User: Which surface of the target does this nanobody cover? The target is a pyridoxamine 5'-phosphate oxidase-related FMN-binding protein from Archaeoglobaceae.

Target: MPKLSEILKFFENNCKKDFLVWIASYGKELHLAPVCFVLSREDKLVIAYNFVKKTVENIKKNPKVAVGVAKKVEGGFDGYLVKGRAEIHEKGEFFEEIKEFVEKESGGRRSPKAAIVVYPEKVYSLKPGEGKKRLI

Starting nanobody: EVQLVESGGGLVQPGGSLRLSCAASGRTFDIFIMGWFRQAPGQEREFVALISLDEDDTDYSDSAKGRFTISRDNAKNTVYLQMNSLKPEDTGVYFCAAAYGDRIDPDYWGQGTQVTVSS

The two are predicted to dock like this:
């Protein structure tokens, strides 16, 4: 079985790749947003908040999130679904790390407003042949 | 494919106002962010203002804050830039831009519209 840290690396993205990471949140209503500045650290996902205000407002009301990724592979798609809780960090180590990442990848033109830090609780494989097998 | 068409540029005196429009057409359902960049002769394009279409989130450059307002009309697939208190240093070609996802670098560009602020 893959370790959680290796699963979360599958979500990593510098916004220059051919896939998006999708984050679902629920506050007033269900919301789904495409994000692409994503790091994995200490068995958590660290996602840049650039323009996802409704997502962040939902998380502040209800921290439950689902985060999905799918990448095209030969014969279909490979991917994972992470369900867990998120925190909004406007300072601290995770914020500084995602801020540095976004600034480096964007040539210093812009900084994220915060970090969305996702603490996984349930993880599912979307690999062909495995079905939606729960891994954690 | 997305096509972005700017309008509303022109010549204006310092202290004046202009409203730029950018209409998007084609495969627009994939667009998450739209906004404006500008370019003076001999300079690189610089960020002015961005808005996320479904998140209603905005950001402005330091030079735009307090003077410029970005807004959208989703029924018309159009974003606007209201520019007030214009200064000679605002002179340049203003490009509409659009992107997938919560990112900073645009995937699509318009042709540009000239804004000239001069006595």
């Amino acid at each position: 079985m893959p370790k959680l840290s290796e699963i979360l690396k599958f979500f990593e993205n510098n916004c220059k790749k051919d896939f998006l990471v999708w984050i679902a949140s629920y506050g007033k209503e269900l919301h789904l947003a495409p994000v692409c500045f994503v790091l994995s650290r200490e068995d958590k996902l660290v996602i840049a908040y650039n323009f996802v205000k409704k997502t962040v407002e939902n998380i502040k009301k209800n921290p439950k999130v689902a985060v999905g990724v799918a990448k095209k592979v030969e014969g279909g798609f490979d991917g994972y679904l992470v369900k867990g809780r998120a925190e909004i960090h406007e300072k601290g180590e995770f914020f500084e790390e995602i801020k540095e990442f976004v600034e480096k990848e964007s040539g210093g033109r812009r900084s994220p407003k915060a970090a969305i830090v996702v603490y996984p609780e349930k993880v599912y494989s979307l690999k062909p042949g495995e079905g939606k097998k729960r891994l954690i | 494919e997305v096509q972005l068409v700017e309008s509303g540029g022109g010549l204006v005196q310092p202290g004046g106002s202009l409203r730029l429009s950018c209409a998007a057409s084609g495969r627009t359902f994939d667009i998450f962010i739209m906004g404006w960049f500008r370019q003076a002769p001999g300079q690189e394009r610089e960020f002015v203002a961005l808005i996320s279409l479904d998140e209603d989130d905005t950001d402005y450059s330091d030079s735009a804050k307090g003077r410029f307002t970005i807004s959208r009309d989703n029924a018309k697939n159009t974003v606007y830039l209201q520019m007030n208190s214009l200064k000679p240093e605002d002179t340049g070609v203003y490009f509409c831009a659009a992107a997938y996802g919560d990112r900073i670098d645009p995937d699509y560009w318009g042709q540009g519209t000239q804004v000239t602020v001069s006595s």

Reply: It covers the target's loop from Asn50 to Val52, the helix beginning at Lys53, neighboring strands and a patch around Arg110. The binder's CDR2 follows the loop into the helix, CDR1 meets target Pro34, Phe51 and Val52, and CDR3 reaches from target Cys15 to Arg110. Numbering is sequential along each chain, with no antibody scheme. All structures and outcomes here are computed, not measured.

User: Does the p.Glu55Asp + p.Asp102Leu variant enhance binding?

Reply: No, it reduces predicted binding. Binder Glu55 hydrogen-bonds to target His31, Thr55 and the backbone from Lys53 to Thr55, while binder Asp102 bonds to target Pro34, Asn50 and Phe51. The replacements lose all these bonds and the binder shifts, though neither edit can be blamed alone.

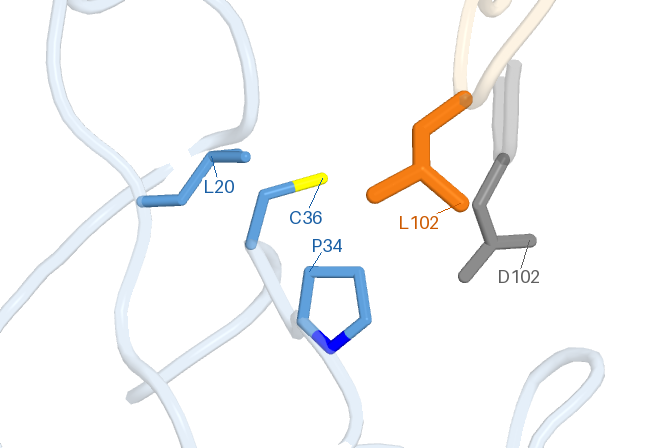
Binder p.Asp102Leu, with the old binder overlaid on the new pose, shows the old side chain in gray, the new in orange, and target Leu20, Pro34 and Cys36 in blue. In every panel, a dashed line is a polar contact in that particular model; only those that persist from model to model count as bonds in the text.

User: What happens to affinity with p.Asp57Glu?

Reply: Predicted affinity holds about steady, and the starting design remains the reference. Glutamate keeps the salt bridge to target Lys113 and the bond to the Lys53 backbone. It loses the hydrogen bond to target Tyr49, which suggests that bond is dispensable.

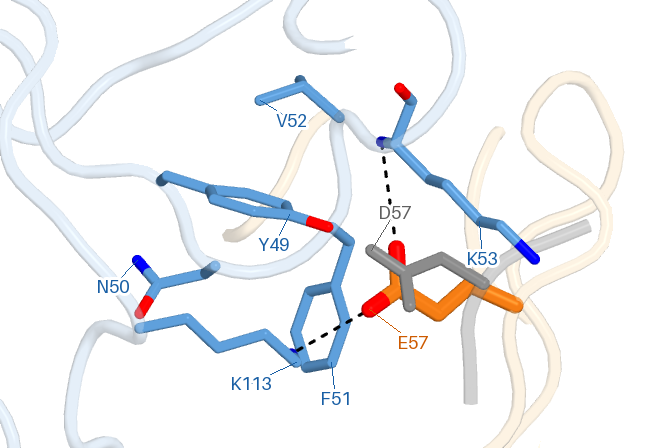
Binder p.Asp57Glu is shown with target Tyr49, Lys53 and Lys113.

User: How does p.Asp57Ser look for binding?

Reply: Very poor; predicted binding deteriorates sharply. The binder cannot be placed reliably, so its new contacts are unknown. Short, neutral serine probably cannot replace a carboxylate that links target Lys113 and the Lys53 backbone.

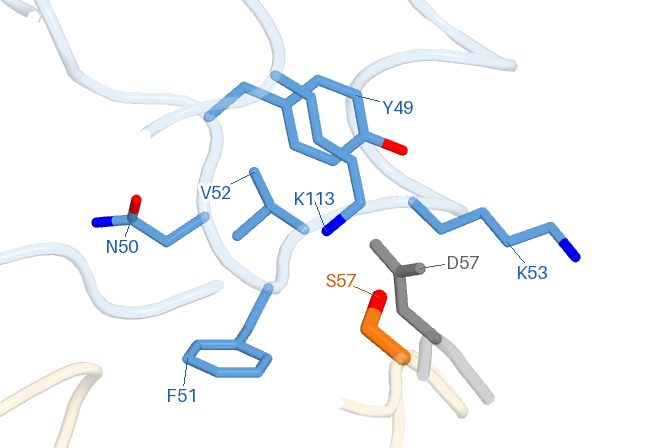
Binder p.Asp57Ser is shown with target Tyr49, Lys53 and Lys113.

User: Does p.Asp56Ser + p.Asp102Ala enhance binding?

Reply: No, modelled binding weakens. Binder position 56 loses its backbone hydrogen bond to target Lys53. Binder Ala102 only grazes target Cys15, Pro34 and Cys36, with no carboxylate to bond to the Asn50 and Phe51 backbone. Either loss could contribute.

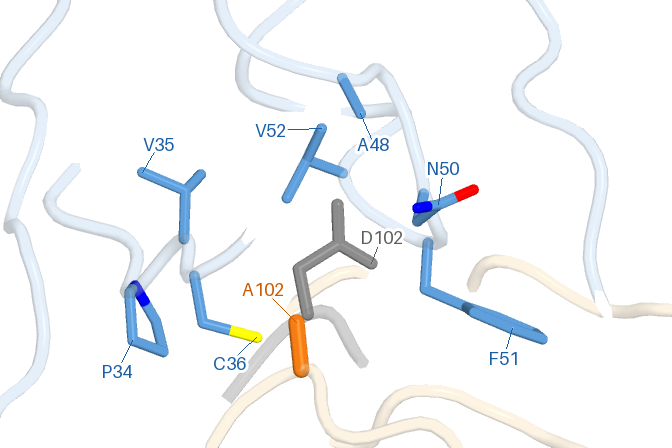
Binder p.Asp102Ala is shown with target Pro34, Asn50 and Phe51.

User: What happens to affinity when p.Phe32Met is introduced?

Reply: Computed affinity falls. In CDR1, Phe32 rests against target Pro34 and Val52, whereas methionine finds no lasting contact. A rigid ring seems to suit this nonpolar patch better than a flexible chain.

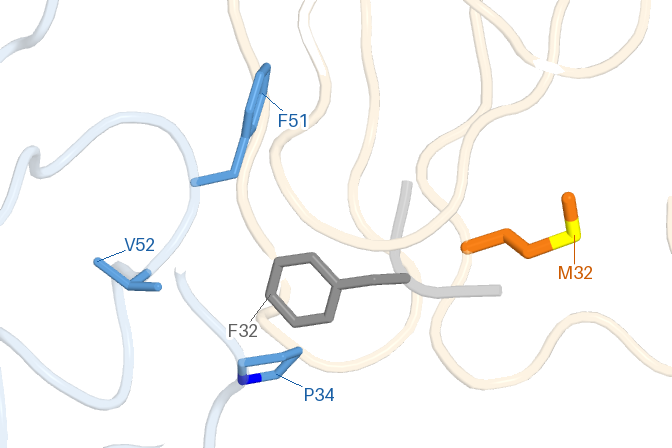
Binder p.Phe32Met is shown with target Pro34, Phe51 and Val52.

User: How does p.Asp54Tyr + p.Asp102Thr look?

Reply: Poor, with far weaker binding predicted and no dependable placement. In the reference, binder Asp54 bonds to target Lys54 through its backbone, while binder Asp102 also uses its side chain to hold the target loop. Threonine may fail at that job, but the tyrosine's effect cannot be separated.

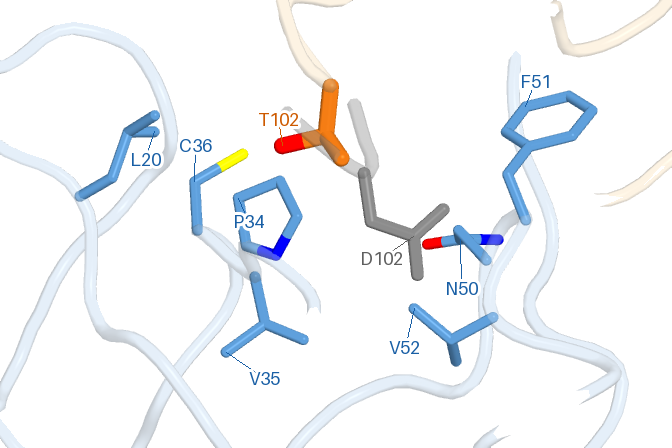
Binder p.Asp102Thr is shown with target Pro34, Asn50 and Phe51.

User: Does p.Ser52Glu + p.Asp102Val strengthen binding?

Reply: No, it greatly reduces predicted binding and leaves the pose uncertain. Binder Ser52 and Asp102 both hydrogen-bond to the backbone of target Phe51. Glutamate may crowd the serine's space, and valine's side chain cannot form hydrogen bonds.

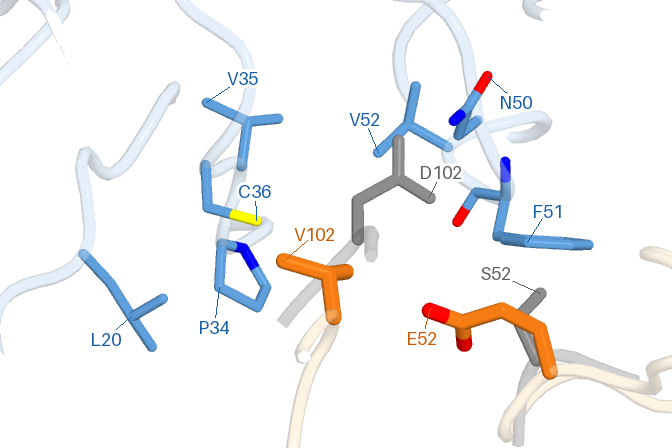
Binder p.Ser52Glu + p.Asp102Val is shown with target Pro34, Asn50 and Phe51.

User: What happens to affinity with p.Ile33Asp + p.Leu50Trp?

Reply: It is predicted to fall steeply, with no trustworthy pose. Binder Ile33 in CDR1 and Leu50 in CDR2 both lie against target Phe51. A charge beside that ring, a much bulkier neighbor, or both could spoil the hydrophobic fit.

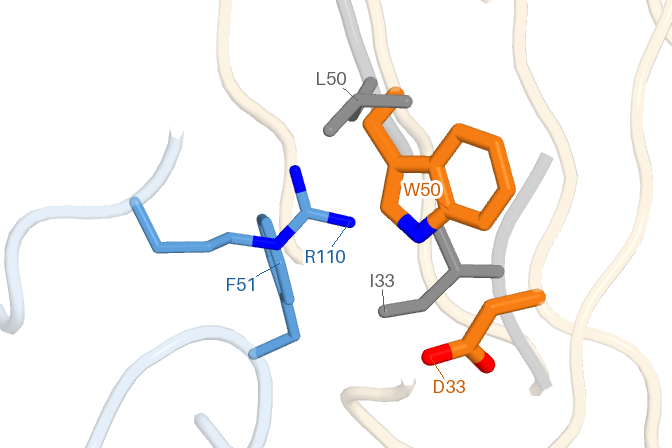
Binder p.Ile33Asp + p.Leu50Trp is shown with target Phe51 and Arg110.

User: How does p.Asp54Ile + p.Asp57Ser look?

Reply: Poor; modelled binding deteriorates greatly, and the arrangement is unresolved. The serine edit removes the charged partner of target Lys113 and is already very damaging alone, so this says little about isoleucine at binder position 54.

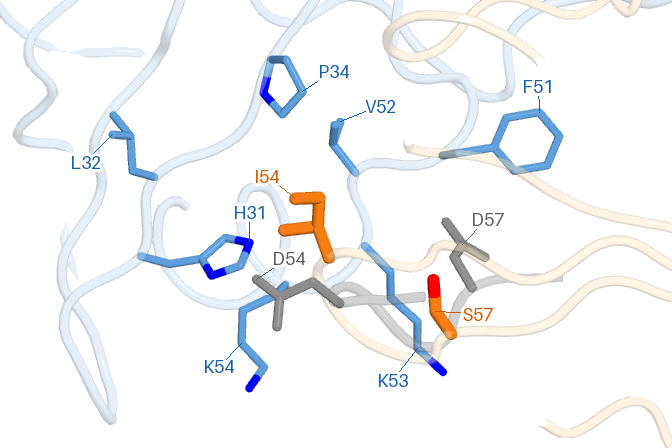
Binder p.Asp54Ile + p.Asp57Ser is shown with target His31, Phe51, Lys53 and Lys54.

User: Does p.Ile33His + p.Asp102Thr enhance binding?

Reply: No, predicted binding is far weaker, and the binder's position is too uncertain to assign new contacts. In the reference, binder Ile33 and Asp102 both touch target Phe51. The more polar histidine may suit that ring less well, and threonine lacks the carboxylate that bonds to the target loop's backbone. Either edit could be responsible.

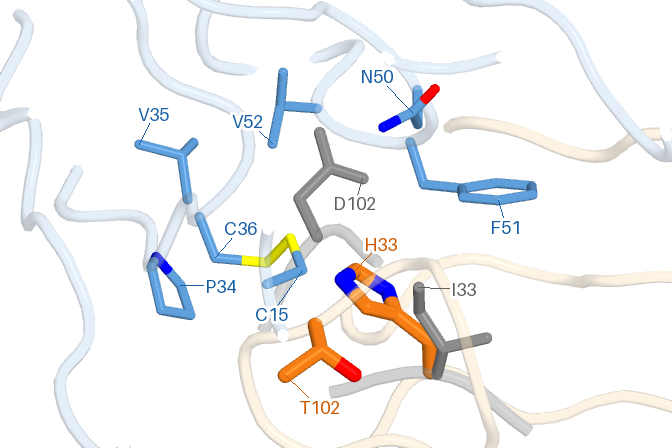
Binder p.Ile33His + p.Asp102Thr, overlaid on the earlier design's pose, is shown with target Pro34, Asn50, Phe51 and Val52.

User: What happens to affinity with p.Asp54Leu + p.Ala99Gly?

Reply: Predicted affinity rises, and this variant becomes the reference. Binder Leu54 keeps the backbone bond to target Lys54, and CDR3 position 99 has no persistent target contact before or after. Elsewhere, binder Ile104 gains contact with target Val102 and Ser111, while binder Arg103 leaves target Cys36. Glycine may let CDR3 settle differently.

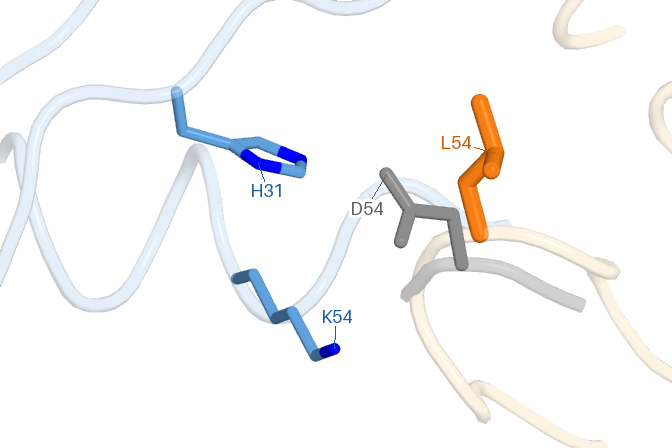
Binder p.Asp54Leu is shown with target His31 and Lys54.

User: How does p.Leu54Asp look for binding?

Reply: Promising: modelled binding improves, making this the reference. The backbone bond to target Lys54 persists, so the contacts do not explain the gain, though aspartate may suit the nearby target lysines. With binder Asp54 restored, only p.Ala99Gly differs from the start, which isolates that edit as favorable.

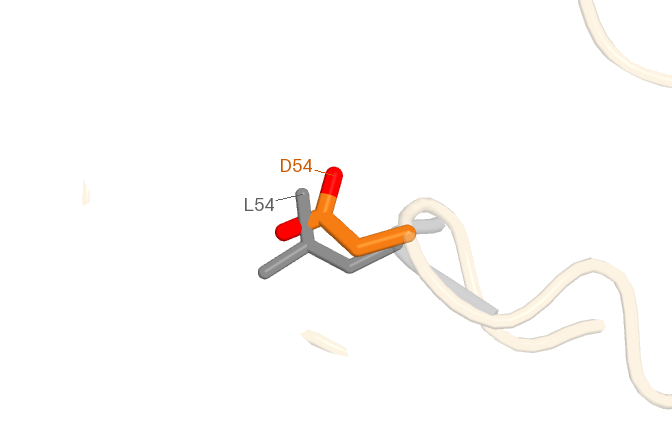
Binder p.Leu54Asp is shown with no target residue close enough to draw.

User: Does p.Glu55Asp on its own enhance binding?

Reply: No, computed binding drops sharply. Aspartate still bonds to the backbone of target Lys53 and Lys54 but loses His31 and Thr55. Binder Ser52 also loses its bond to target Phe51, and binder Phe32 leaves Phe51 and Val52, despite new contacts elsewhere. The charge is unchanged, so glutamate's extra reach appears to matter.

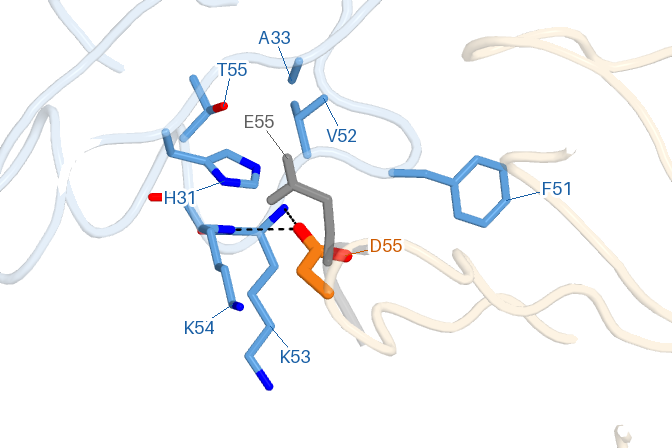
Binder p.Glu55Asp is shown with target His31, Lys53, Lys54 and Thr55.

User: What happens to affinity with p.Asp30Glu + p.Glu55Asp?

Reply: Predicted affinity falls a long way. CDR1 position 30 makes no stable target contact with either residue, while binder Asp55 again misses target His31 and Thr55. The shortening at 55 is probably enough to explain the result.

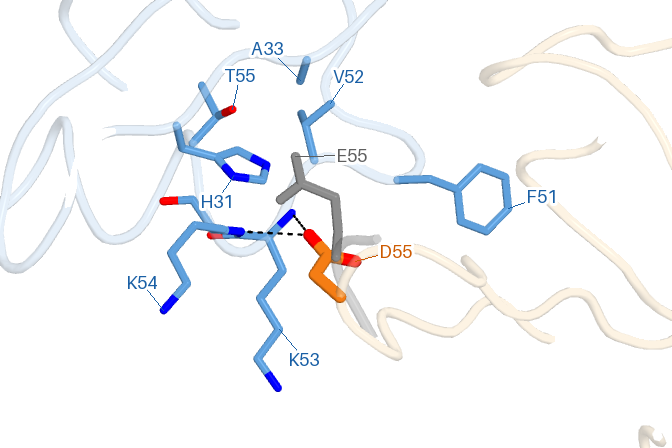
Binder p.Glu55Asp is shown with target His31 and Phe51 through Thr55.

User: How does p.Glu55Asp + p.Pro106Ala look?

Reply: Very poor; modelled binding is much weaker. Binder Asp55 lacks the bonds to target His31 and Thr55, and its CDR2 neighbors Ser52, Asp54 and Asp56 lose hydrogen bonds too. Neither proline nor alanine at binder position 106 engages the target consistently.

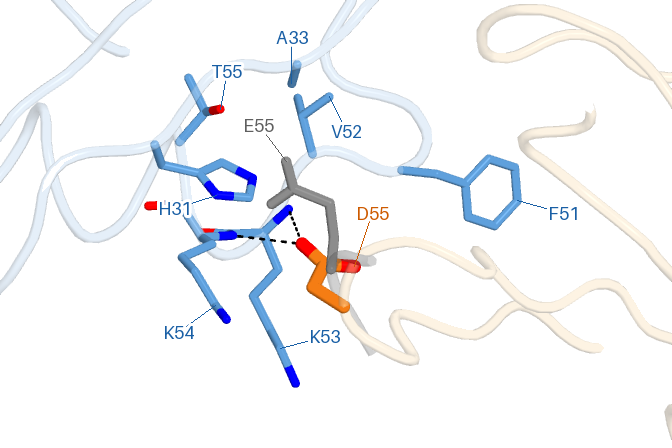
Binder p.Glu55Asp is shown with target His31, Lys54 and Thr55.

User: Does p.Ile104Pro + p.Pro106Ala enhance binding?

Reply: Yes, it enhances predicted binding, and both edits join the reference. Binder Pro104 keeps isoleucine's contacts with target Asn50, Val102 and Arg110 and adds Phe37, although binder Asp105 loses its salt bridge to target Arg109. Binder Ala106 has no regular target partner. Moving the proline may shape CDR3 more favorably, but neither edit earns the credit alone.

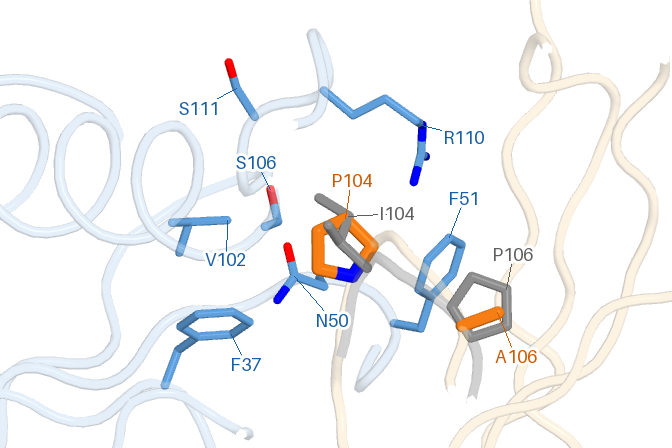
Binder p.Ile104Pro + p.Pro106Ala is shown with target Phe37, Asn50, Val102 and Arg110.

User: What happens to affinity with p.Leu50Ile + p.Ser52Lys?

Reply: Expected affinity is greatly reduced, and no reliable complex emerges. Binder Leu50 and Ser52 both touch target Phe51, with serine also bonding to its backbone. Lysine may be too long and too positive for this basic surface, and isoleucine's branching could alter the fit.

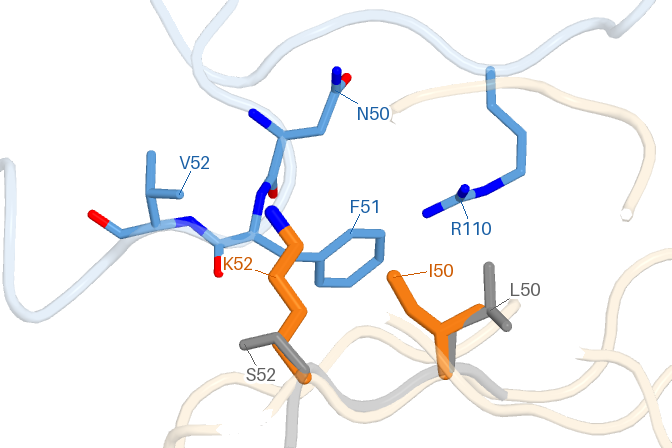
Binder p.Leu50Ile + p.Ser52Lys, overlaid on the earlier design's pose, is shown with target Phe51 and Arg110.

User: How does p.Asp57Tyr look for binding?

Reply: Poor; predicted binding deteriorates sharply, and the binder's placement is uncertain. Tyrosine cannot reproduce the salt bridge to target Lys113 and may crowd the Val52 and Lys53 backbone. Since small serine also fares badly and glutamate is tolerated, negative charge looks like the main requirement.

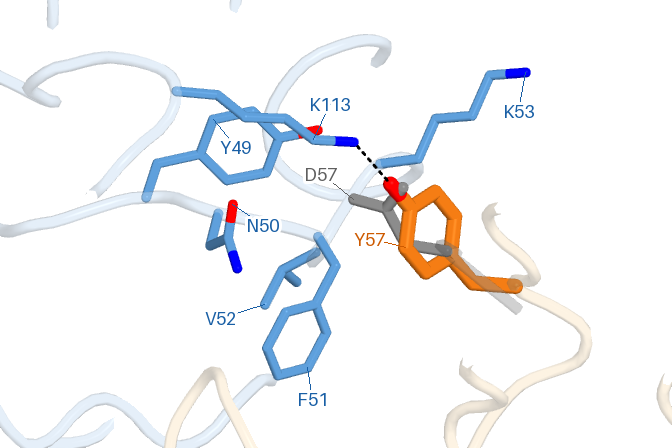
Binder p.Asp57Tyr is shown with target Tyr49, Val52, Lys53 and Lys113.

User: Which design comes out best?

Reply: The one carrying p.Ala99Gly + p.Ile104Pro + p.Pro106Ala, all in CDR3. It is predicted to bind far better than the start, with a confidently modelled interface.

Its sequence: EVQLVESGGGLVQPGGSLRLSCAASGRTFDIFIMGWFRQAPGQEREFVALISLDEDDTDYSDSAKGRFTISRDNAKNTVYLQMNSLKPEDTGVYFCAAGYGDRPDADYWGQGTQVTVSS

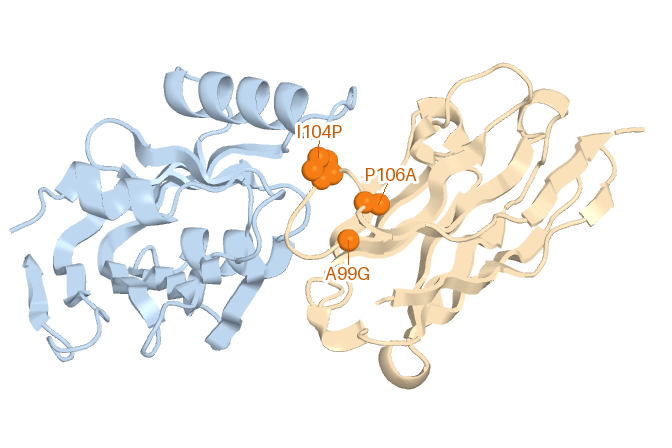
The whole final complex shows the target in pale blue and the binder in pale orange, with side chains that differ from the start as orange spheres.

User: What does this target want from a binder?

Reply: The predictions favor precisely placed carboxylates around a hydrophobic center. Binder position 55 needs glutamate's reach to the start of the target helix, and 57 needs either acid facing target Lys113. Binder Asp102 appears to anchor the target loop, although it is only ever replaced alongside other edits. Binder Phe32, Ile33, Leu50 and a small Ser52 surround target Phe51, and aspartate is preferred to leucine at binder position 54. In CDR3, the predictions favor Gly99 and the pairing of Pro104 with Ala106.

They argue against shortening binder Glu55, neutralizing position 57 or trading the Phe32 ring for methionine. Less certainly, they also discourage removing the carboxylate at 102 or adding bulk or charge at binder positions 33, 50 and 52.